The target is a Knr4/Smi1-like domain-containing protein from Crossiella.

Target sequence: MTTWNADHIRATLTAAAAKDPAGDYTLHPVLSEAAVAGFEAQHGITLPEDYRTFLLQVGNGGAGPDYGVHPLGETEPSPGGTLEIAEIGCDHYHHLVLTGPSRGRIWLDPNSGAGSAANFHDWYLTWLAAL

Starting minibinder sequence: NEPLNESEFNRVMKQLFWQRRLLRAAGLGESAEGRIVEALIDYAARPRSREATREAEAGLEALQ

The two are predicted to dock like this:
């Protein structure tokens, strides 16, 4: 089970907000286990553990890479087994791979496997460290 | 005459992209509101100027 240092993340975002008041460094409240399990049951999937625990321990989206992490449920998983999790611009998105041999990876293109990160955890913390 | 603030630009673009996504999910992407949000995105993104950014933000606020 992935454990996030939510206090460190929140402190880092608070410091970034103080340094850059024009930006948006807010996180949405965490989800309950019931809400996450309900989404998984609704779509017949199991979310990668690091993303799942982020939603439970850190927040339901908000501050994150590019134009922020989408709240769970704003988009549906694709038939190909990916979930749009953040907008890059120009109608491009980071995709979390939900099924198959690349499960848990972050892709820039849902069809090519061109990766932006090995997993959600590293993707998010790399961004956080650059603040 | 302040220079472009990249954080302000990114915050406004985030607001526009999130609103567009919400409208599309509601089946309203081709509505008058959906088309206005698309136009505001283009208006802010093409020049990437402080003025265009703030005008796009005001346009979104007026729509909502």
């Amino acid at each position: 089970m992935t454990t996030w240092n939510a206090d460190h993340i929140r402190a880092t975002l608070t410091a970034a907000a103080a340094k850059d008041p024009a930006g948006d460094y807010t996180l949405h409240p965490v989800l309950s286990e019931a809400a996450v399990a309900g989404f998984e049951a609704q779509h017949g999937i199991t979310l990668p553990e690091d993303y799942r625990t982020f939603l439970l321990q850190v927040g339901n989206g908000g501050a994150g890479p590019d134009y922020g992490v989408h709240p769970l449920g704003e988009t549906e998983p694709s038939p190909g087994g990916t979930l749009e999790i953040a907008e890059i611009g120009c109608d491009h998105y980071h995709h979390l791979v939900l099924t198959g041999p690349s499960r848990g990876r972050i892709w820039l293109d849902p069809n090519s496997g061109a990766g932006s990160a090995a997993n959600f955890h590293d993707w998010y913390l790399t961004w956080l460290a650059a603040l | 005459n302040e220079p472009l603030n990249e954080s302000e630009f990114n915050r406004v673009m985030k607001q526009l992209f999130w609103q567009r996504r919400l409208l599309r999910a509601a089946g309203l992407g081709e509505s008058a509101e959906g088309r206005i949000v698309e136009a505001l995105i283009d208006y802010a993104a093409r020049p990437r100027s402080r003025e265009a950014t703030r005008e796009a933000e005001a346009g979104l606020e007026a729509l909502q």

All structures and binding outcomes described here are computed from models of the interface, and none is measured.

Step 1 makes four substitutions in the binder's first helix: Ser7→His, Lys14→Glu, Phe17→Ile and Arg21→Ile. In the starting design, the initial baseline, Ser7 hydrogen-bonds to target Asp20, Lys14 forms a salt bridge with Asp24, and Phe17 rests against Tyr67, Glu87 and Gly89. Arg21 hydrogen-bonds to target His70 and pairs with Glu74 and Glu87. If these substitutions are made, binding is predicted to be poorer. The variant cannot be placed reliably on the target. Losing two positive charges that face acidic residues is a plausible cause, although the individual effects cannot be separated.

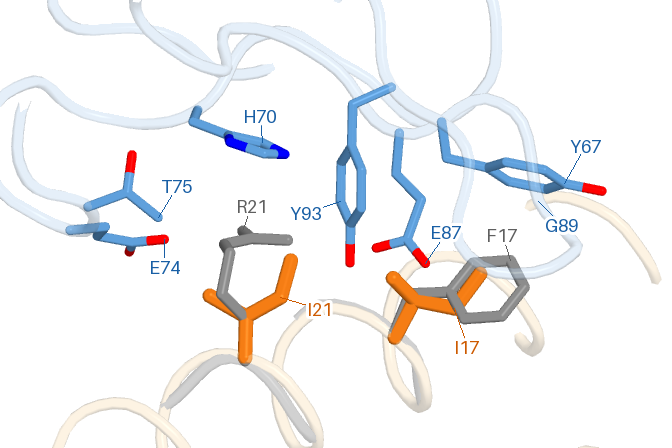
Arg21→Ile and Phe17→Ile, overlaid on the baseline pose near target Tyr67, His70, Glu74 and Glu87, with old side chains in gray, new ones in orange and target residues in blue. Dashes in these pictures mark polar contacts in a single prediction; the text follows the consensus of the predictions, so the two can differ.

Step 2 tests Ser7→Pro alone, replacing a binder residue that hydrogen-bonds to target Asp20 and lies against Ala22. After this substitution, the predicted affinity is lower, and the binding mode is uncertain. Proline has no hydroxyl to offer Asp20 and may also disturb the start of the helix.

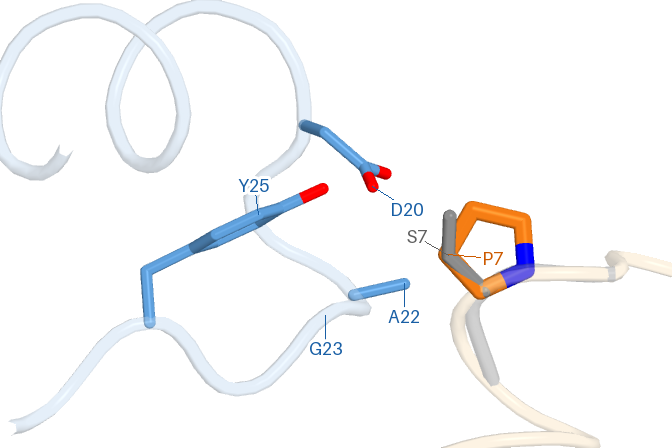
Ser7→Pro, overlaid on the baseline pose near target Asp20, Ala22 and Gly23.

Step 3 examines Arg21→Tyr, at the binder position that engages target His70, Glu74 and Glu87. Predicted binding is diminished by it, and no dependable pose emerges. Tyrosine can donate a hydrogen bond but is neutral and rigid, so it probably cannot replace a flexible, charged side chain between two glutamates.

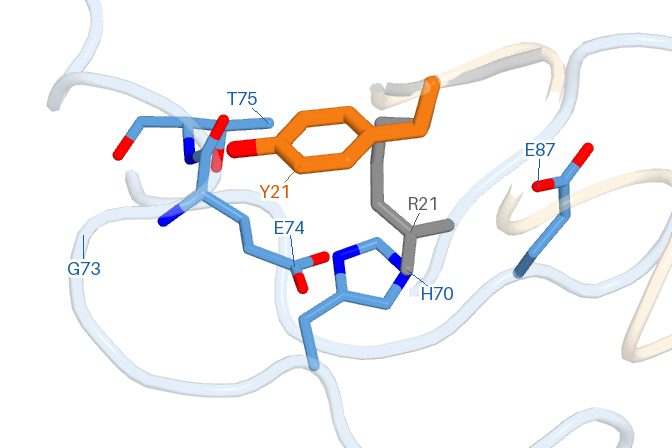
Arg21→Tyr, overlaid on the baseline pose near target His70, Glu74 and Glu87.

Step 4 introduces Phe9→Ala at a binder position that only grazes target Tyr67. With this substitution, binding is expected to be poorer, and the model does not settle on a docked arrangement. So marginal a contact does not explain the result. The ring may instead support the binder's own fold.

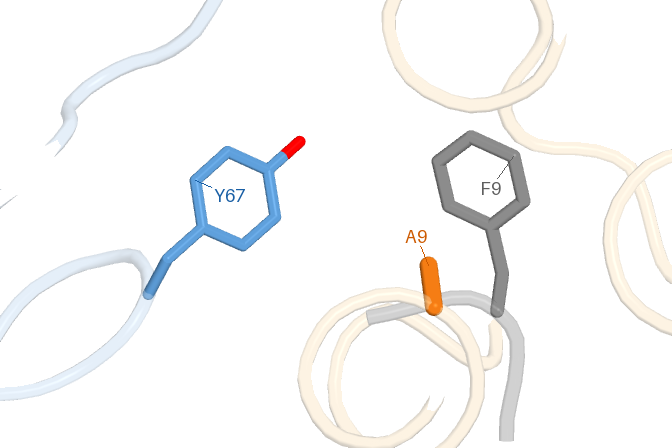
Phe9→Ala beside target Tyr67.

Step 5 makes the substitution Trp18→Arg, removing a binder ring that lies against target His28 and Pro71. After this change, the predicted affinity is much higher. Arg18 gives up those contacts to lie along target Glu74 and form a salt bridge with it, and binder Arg21 also packs against Glu74. Charge pairing with this acidic loop appears to be worth more than the aromatic contact it replaces. The variant becomes the baseline.

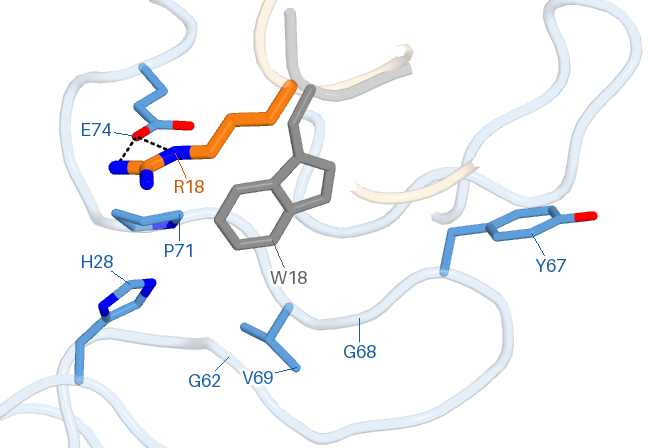
Trp18→Arg with target His28, Pro71 and Glu74.

Step 6 examines Glu8→Gln, Phe17→Ile, Arg21→Met and Arg24→Gln together. Binder Glu8 brushes target Ala22, Phe17 covers Tyr67, Glu87 and Gly89, and Arg21 engages His70, Glu74, Thr75 and Glu87. Binder Arg24 pairs with target Asp91 and hydrogen-bonds to Tyr93. Modelled binding is greatly diminished, with no trustworthy placement of the binder. Neutralizing two arginines that face acidic residues probably contributes, as may the loss of the ring.

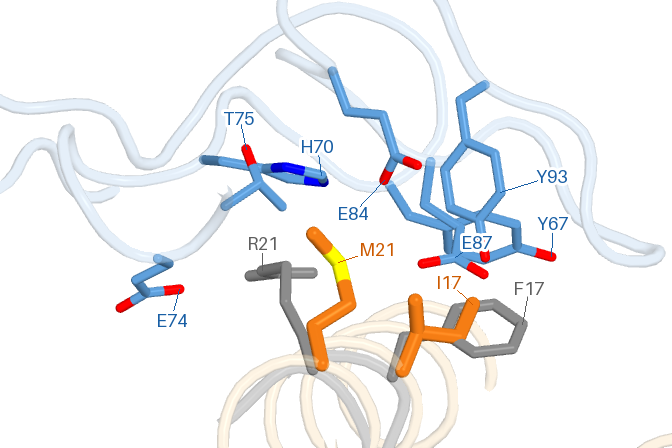
Arg21→Met and Phe17→Ile, overlaid on the baseline pose near target Tyr67, His70, Glu74 and Glu87.

Step 7 combines Glu8→Val, Phe9→Tyr, Phe17→Ala and Arg21→Gln. Binder Glu8 and Phe9 make only glancing contact with target Ala22 and Tyr67, respectively, whereas Phe17 and Arg21 both reach Glu87 at the center of the interface. If these substitutions are made, binding is predicted to be much poorer. The pose is unresolved. Alanine cannot fill the space of a phenyl ring and glutamine cannot form salt bridges, so these two are the likeliest causes, though neither is isolated.

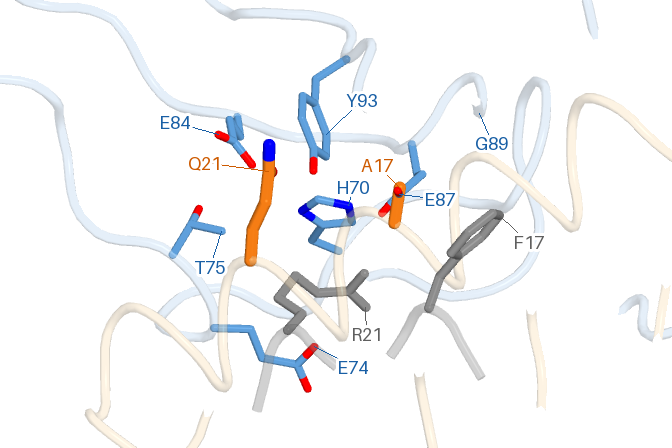
Arg21→Gln and Phe17→Ala, overlaid on the baseline pose near target His70, Glu74, Glu87 and Gly89.

Step 8 makes Leu4→Phe, Asn5→Val, Asn10→Arg and Leu60→Phe. Binder Asn10 lies against target Tyr67 and Asn5 skims Ala22, while Leu4, in the opening loop, and Leu60, in the third helix, have no persistent target contact. After these substitutions, the computed affinity is higher. Arg10 and Val5 keep their predecessors' contacts, neither phenylalanine engages the target, and binder Ser7 loses its contact with Ala22. These contacts do not account for the gain. Arginine may suit the tyrosine ring and the acidic surroundings, or the phenylalanines may firm up the fold, but no single change can be credited. All four are carried into the new baseline.

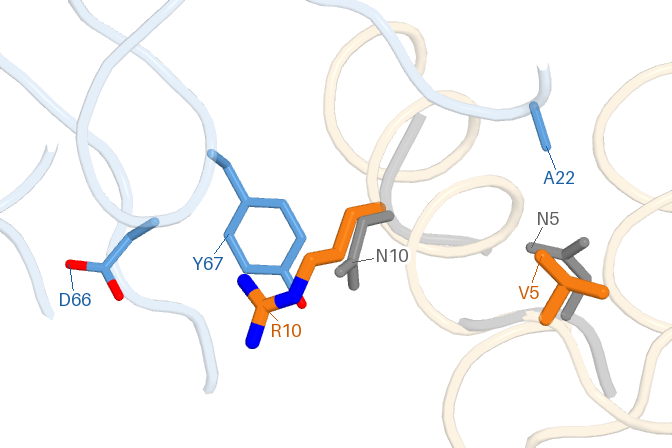
Asn10→Arg and Asn5→Val with target Ala22, Asp66 and Tyr67.

Step 9 examines Lys14→Ser. Binder Lys14 forms a salt bridge with target Asp24 and runs alongside Gly62 and Tyr67. Predicted binding is sharply diminished, and the binder's position becomes uncertain. Serine is short and uncharged, so it probably loses both the ion pair and the packing supplied by lysine's hydrocarbon stem.

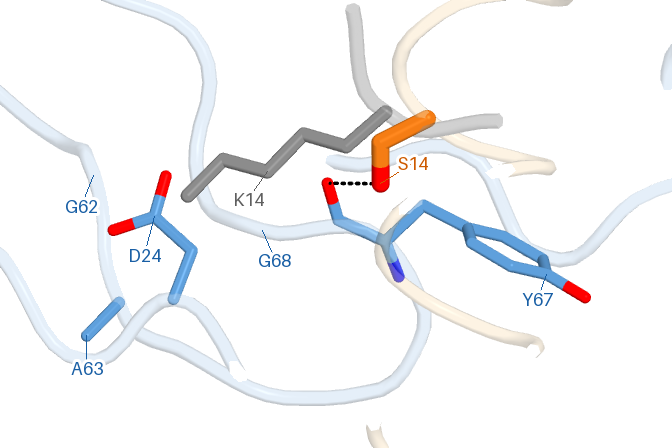
Lys14→Ser with target Asp24, Gly62 and Tyr67.

Step 10 combines Ser7→Gln, Glu8→Gln, Arg10→Phe and Leu22→Ala. In the baseline, these binder residues respectively hydrogen-bond to target Asp20, graze Ala22, rest on Tyr67 and lie against Glu74. If the set is introduced, binding is expected to be much poorer. Gln7 touches target Pro21 and Ala22 but lacks the hydrogen bond, Phe10 spreads over Gly23, Asp24 and Tyr67, and Gln8 and Ala22 of the binder make no lasting contact. Binder Arg11 loses its hydrogen bond to the target's Ala22 backbone and its contact with Asp24, and Phe17 leaves Gly89. Binder Glu38 also comes close to the like-charged target Asp91. The added packing apparently fails to offset the lost polar contacts and this repulsion.

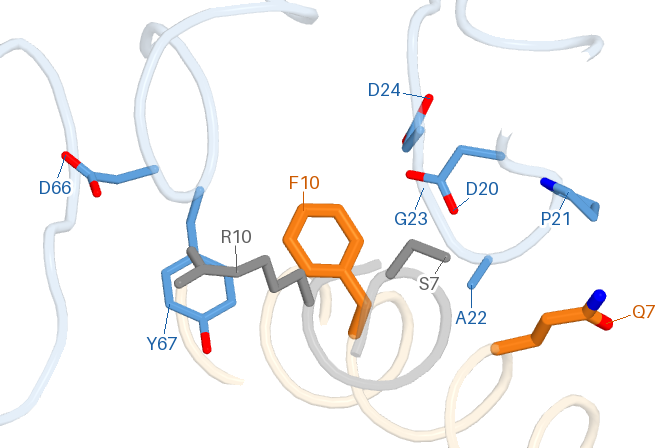
Arg10→Phe and Ser7→Gln with target Asp20, Pro21, Ala22, Asp24 and Tyr67.

Step 11 makes Arg10→Leu, Arg18→Asn, Arg21→Lys and Ala25→Gly. Binder Arg10 contacts target Tyr67, Arg18 pairs with Glu74, Arg21 bridges Glu74 and Glu87, and Ala25 lightly touches Glu74. After these substitutions, the predicted affinity is much lower, and no reliable complex is obtained. Three of the changes surround Glu74, so disruption there is a reasonable inference. Glycine may also loosen the helix.

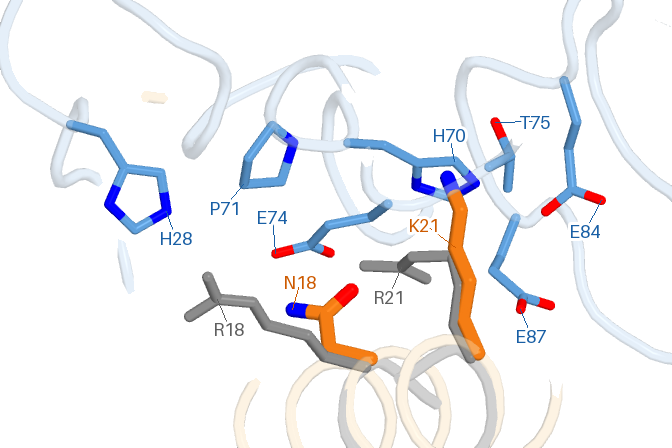
Arg21→Lys and Arg18→Asn, overlaid on the baseline pose near target His70, Glu74 and Glu87.

Step 12 examines Phe17→Tyr, where the binder's ring sits against target Tyr67, Glu87 and Gly89. Predicted binding is essentially unaffected by it. Tyr17 keeps the same contacts, which suggests that the ring does the work and that the hydroxyl is tolerated without adding anything. The baseline retains phenylalanine.

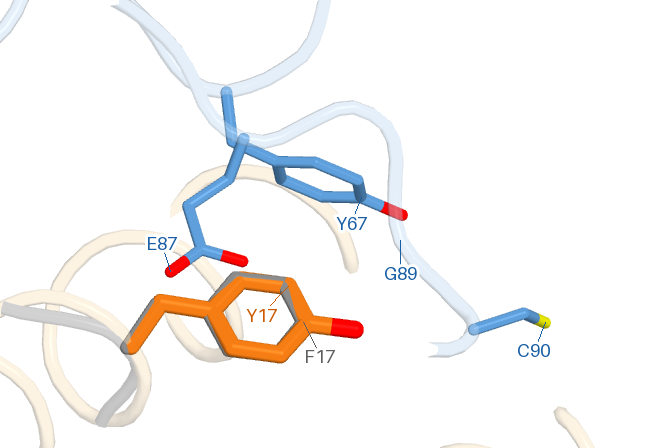
Phe17→Tyr with target Tyr67, Glu87 and Gly89.

Step 13 tests Arg18→Val, at the binder position that lies along target Glu74 and forms a salt bridge with it. If this substitution is made, binding is predicted to be much poorer. Val18 scarcely reaches Glu74, and binder Arg21 loses its packing against Glu74 and Thr75. A salt bridge gained between binder Arg24 and target Asp91 does not compensate. Since both tryptophan and valine fare much worse in the models than arginine, this position appears to need reach and positive charge more than hydrophobic bulk.

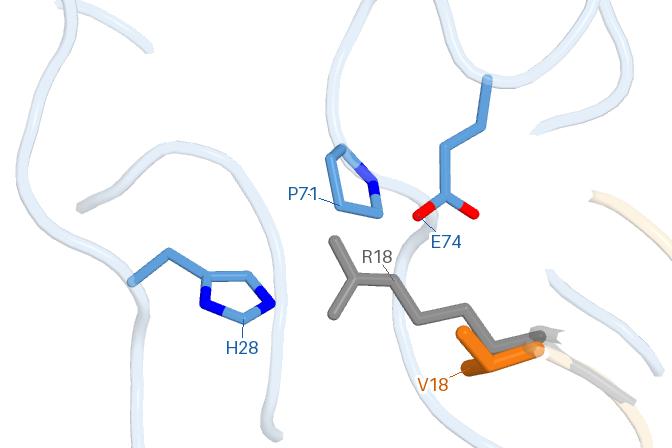
Arg18→Val with target His28, Pro71 and Glu74.

Step 14 combines Arg10→Met, Arg20→Met, Leu22→Met and Arg24→Asn. Binder Arg10 rests on target Tyr67, Arg20 pairs with Glu87, Leu22 lies against Glu74, and Arg24 has only a faint contact with Tyr93 in this baseline. After these substitutions, the modelled affinity is much lower, and the docking is unreliable. The removal of three positive charges from a helix facing an acidic surface is a likely cause, although the share of each is unknown.

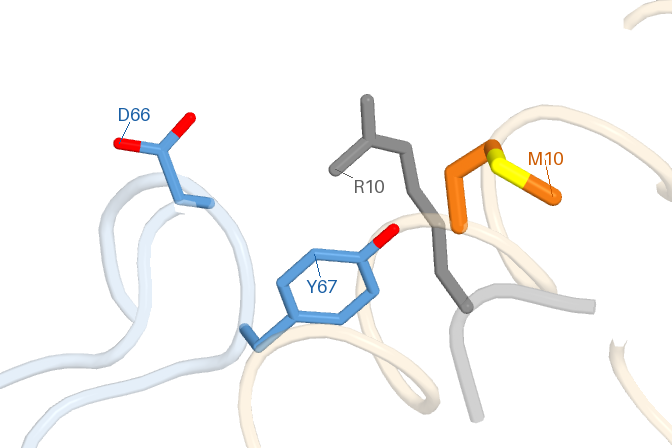
Arg10→Met, overlaid on the baseline pose near target Asp66 and Tyr67.

Step 15 examines Val5→Lys, Glu8→Asp, Arg11→Glu and Arg21→Lys. Binder Val5 and Glu8 skim target Ala22, Arg11 hydrogen-bonds to the Ala22 backbone and lies over Gly23 and Asp24, and Arg21 engages His70, Glu74, Thr75 and Glu87. Predicted binding is greatly diminished, and the model finds no convincing pose. Glu11 would bring a negative charge near target Asp24. Lys21 keeps the charge but may not reproduce the spread of interactions made by arginine's guanidinium group. Neither explanation is tested separately.

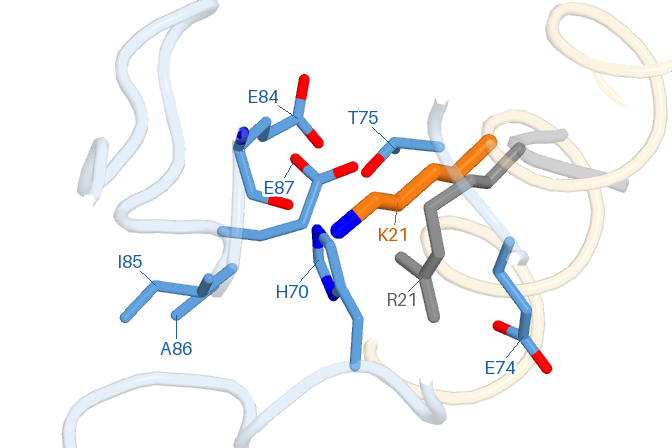
Arg21→Lys, overlaid on the baseline pose near target His70, Glu74, Thr75 and Glu87.

Step 16 introduces Ala58→Arg in the binder's third helix, at a position with no sustained target contact. With this substitution, binding is expected to be comparable. Arg58 also stays clear of the target, suggesting that added positive charge does little unless it reaches a partner. The baseline is unchanged.

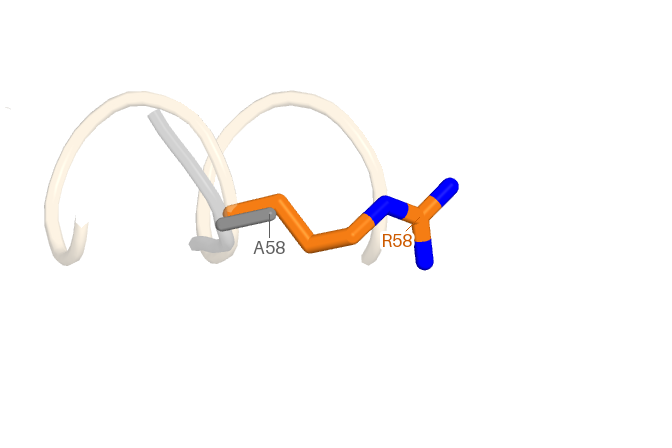
Ala58→Arg, with no target residue close enough to be drawn.

The best design is the baseline established in step 8, which carries Leu4→Phe, Asn5→Val, Asn10→Arg, Trp18→Arg and Leu60→Phe. Its interface is modelled with confidence, and its predicted binding is much stronger than that of the starting design.

Final minibinder sequence: NEPFVESEFRRVMKQLFRQRRLLRAAGLGESAEGRIVEALIDYAARPRSREATREAEAGFEALQ

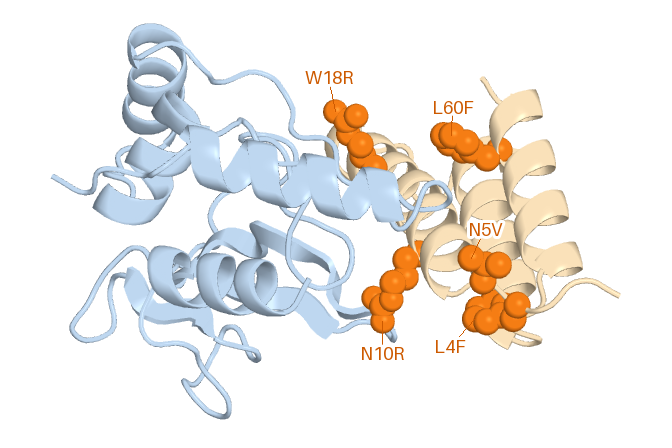
The final complex, with the target in pale blue, the binder in pale orange and the side chains that differ from the start as orange spheres.

The predictions favor a binder that presents long, positively charged side chains along one helix to the target's acidic surface. Single substitutions give the clearest support to binder Arg18 facing target Glu74, Arg21 spanning His70, Glu74 and Glu87, and Lys14 pairing with Asp24. They also favor serine over proline at position 7, beside target Asp20, and accept either phenylalanine or tyrosine at position 17, against Tyr67, Glu87 and Gly89. Binder Phe9 is worth keeping despite its slight contact.

The rest of the modelled interface is less directly tested. Binder Arg10 and Met13 rest on target Tyr67, Arg11 hydrogen-bonds to the Ala22 backbone, Arg20 pairs with Glu87, and Leu22 lies against Glu74. The predictions argue against shortening or neutralizing the basic residues that pair with the target, and, on evidence from combined substitutions only, against placing acidic residues near target Asp24 or Asp91 or removing the ring at binder position 17.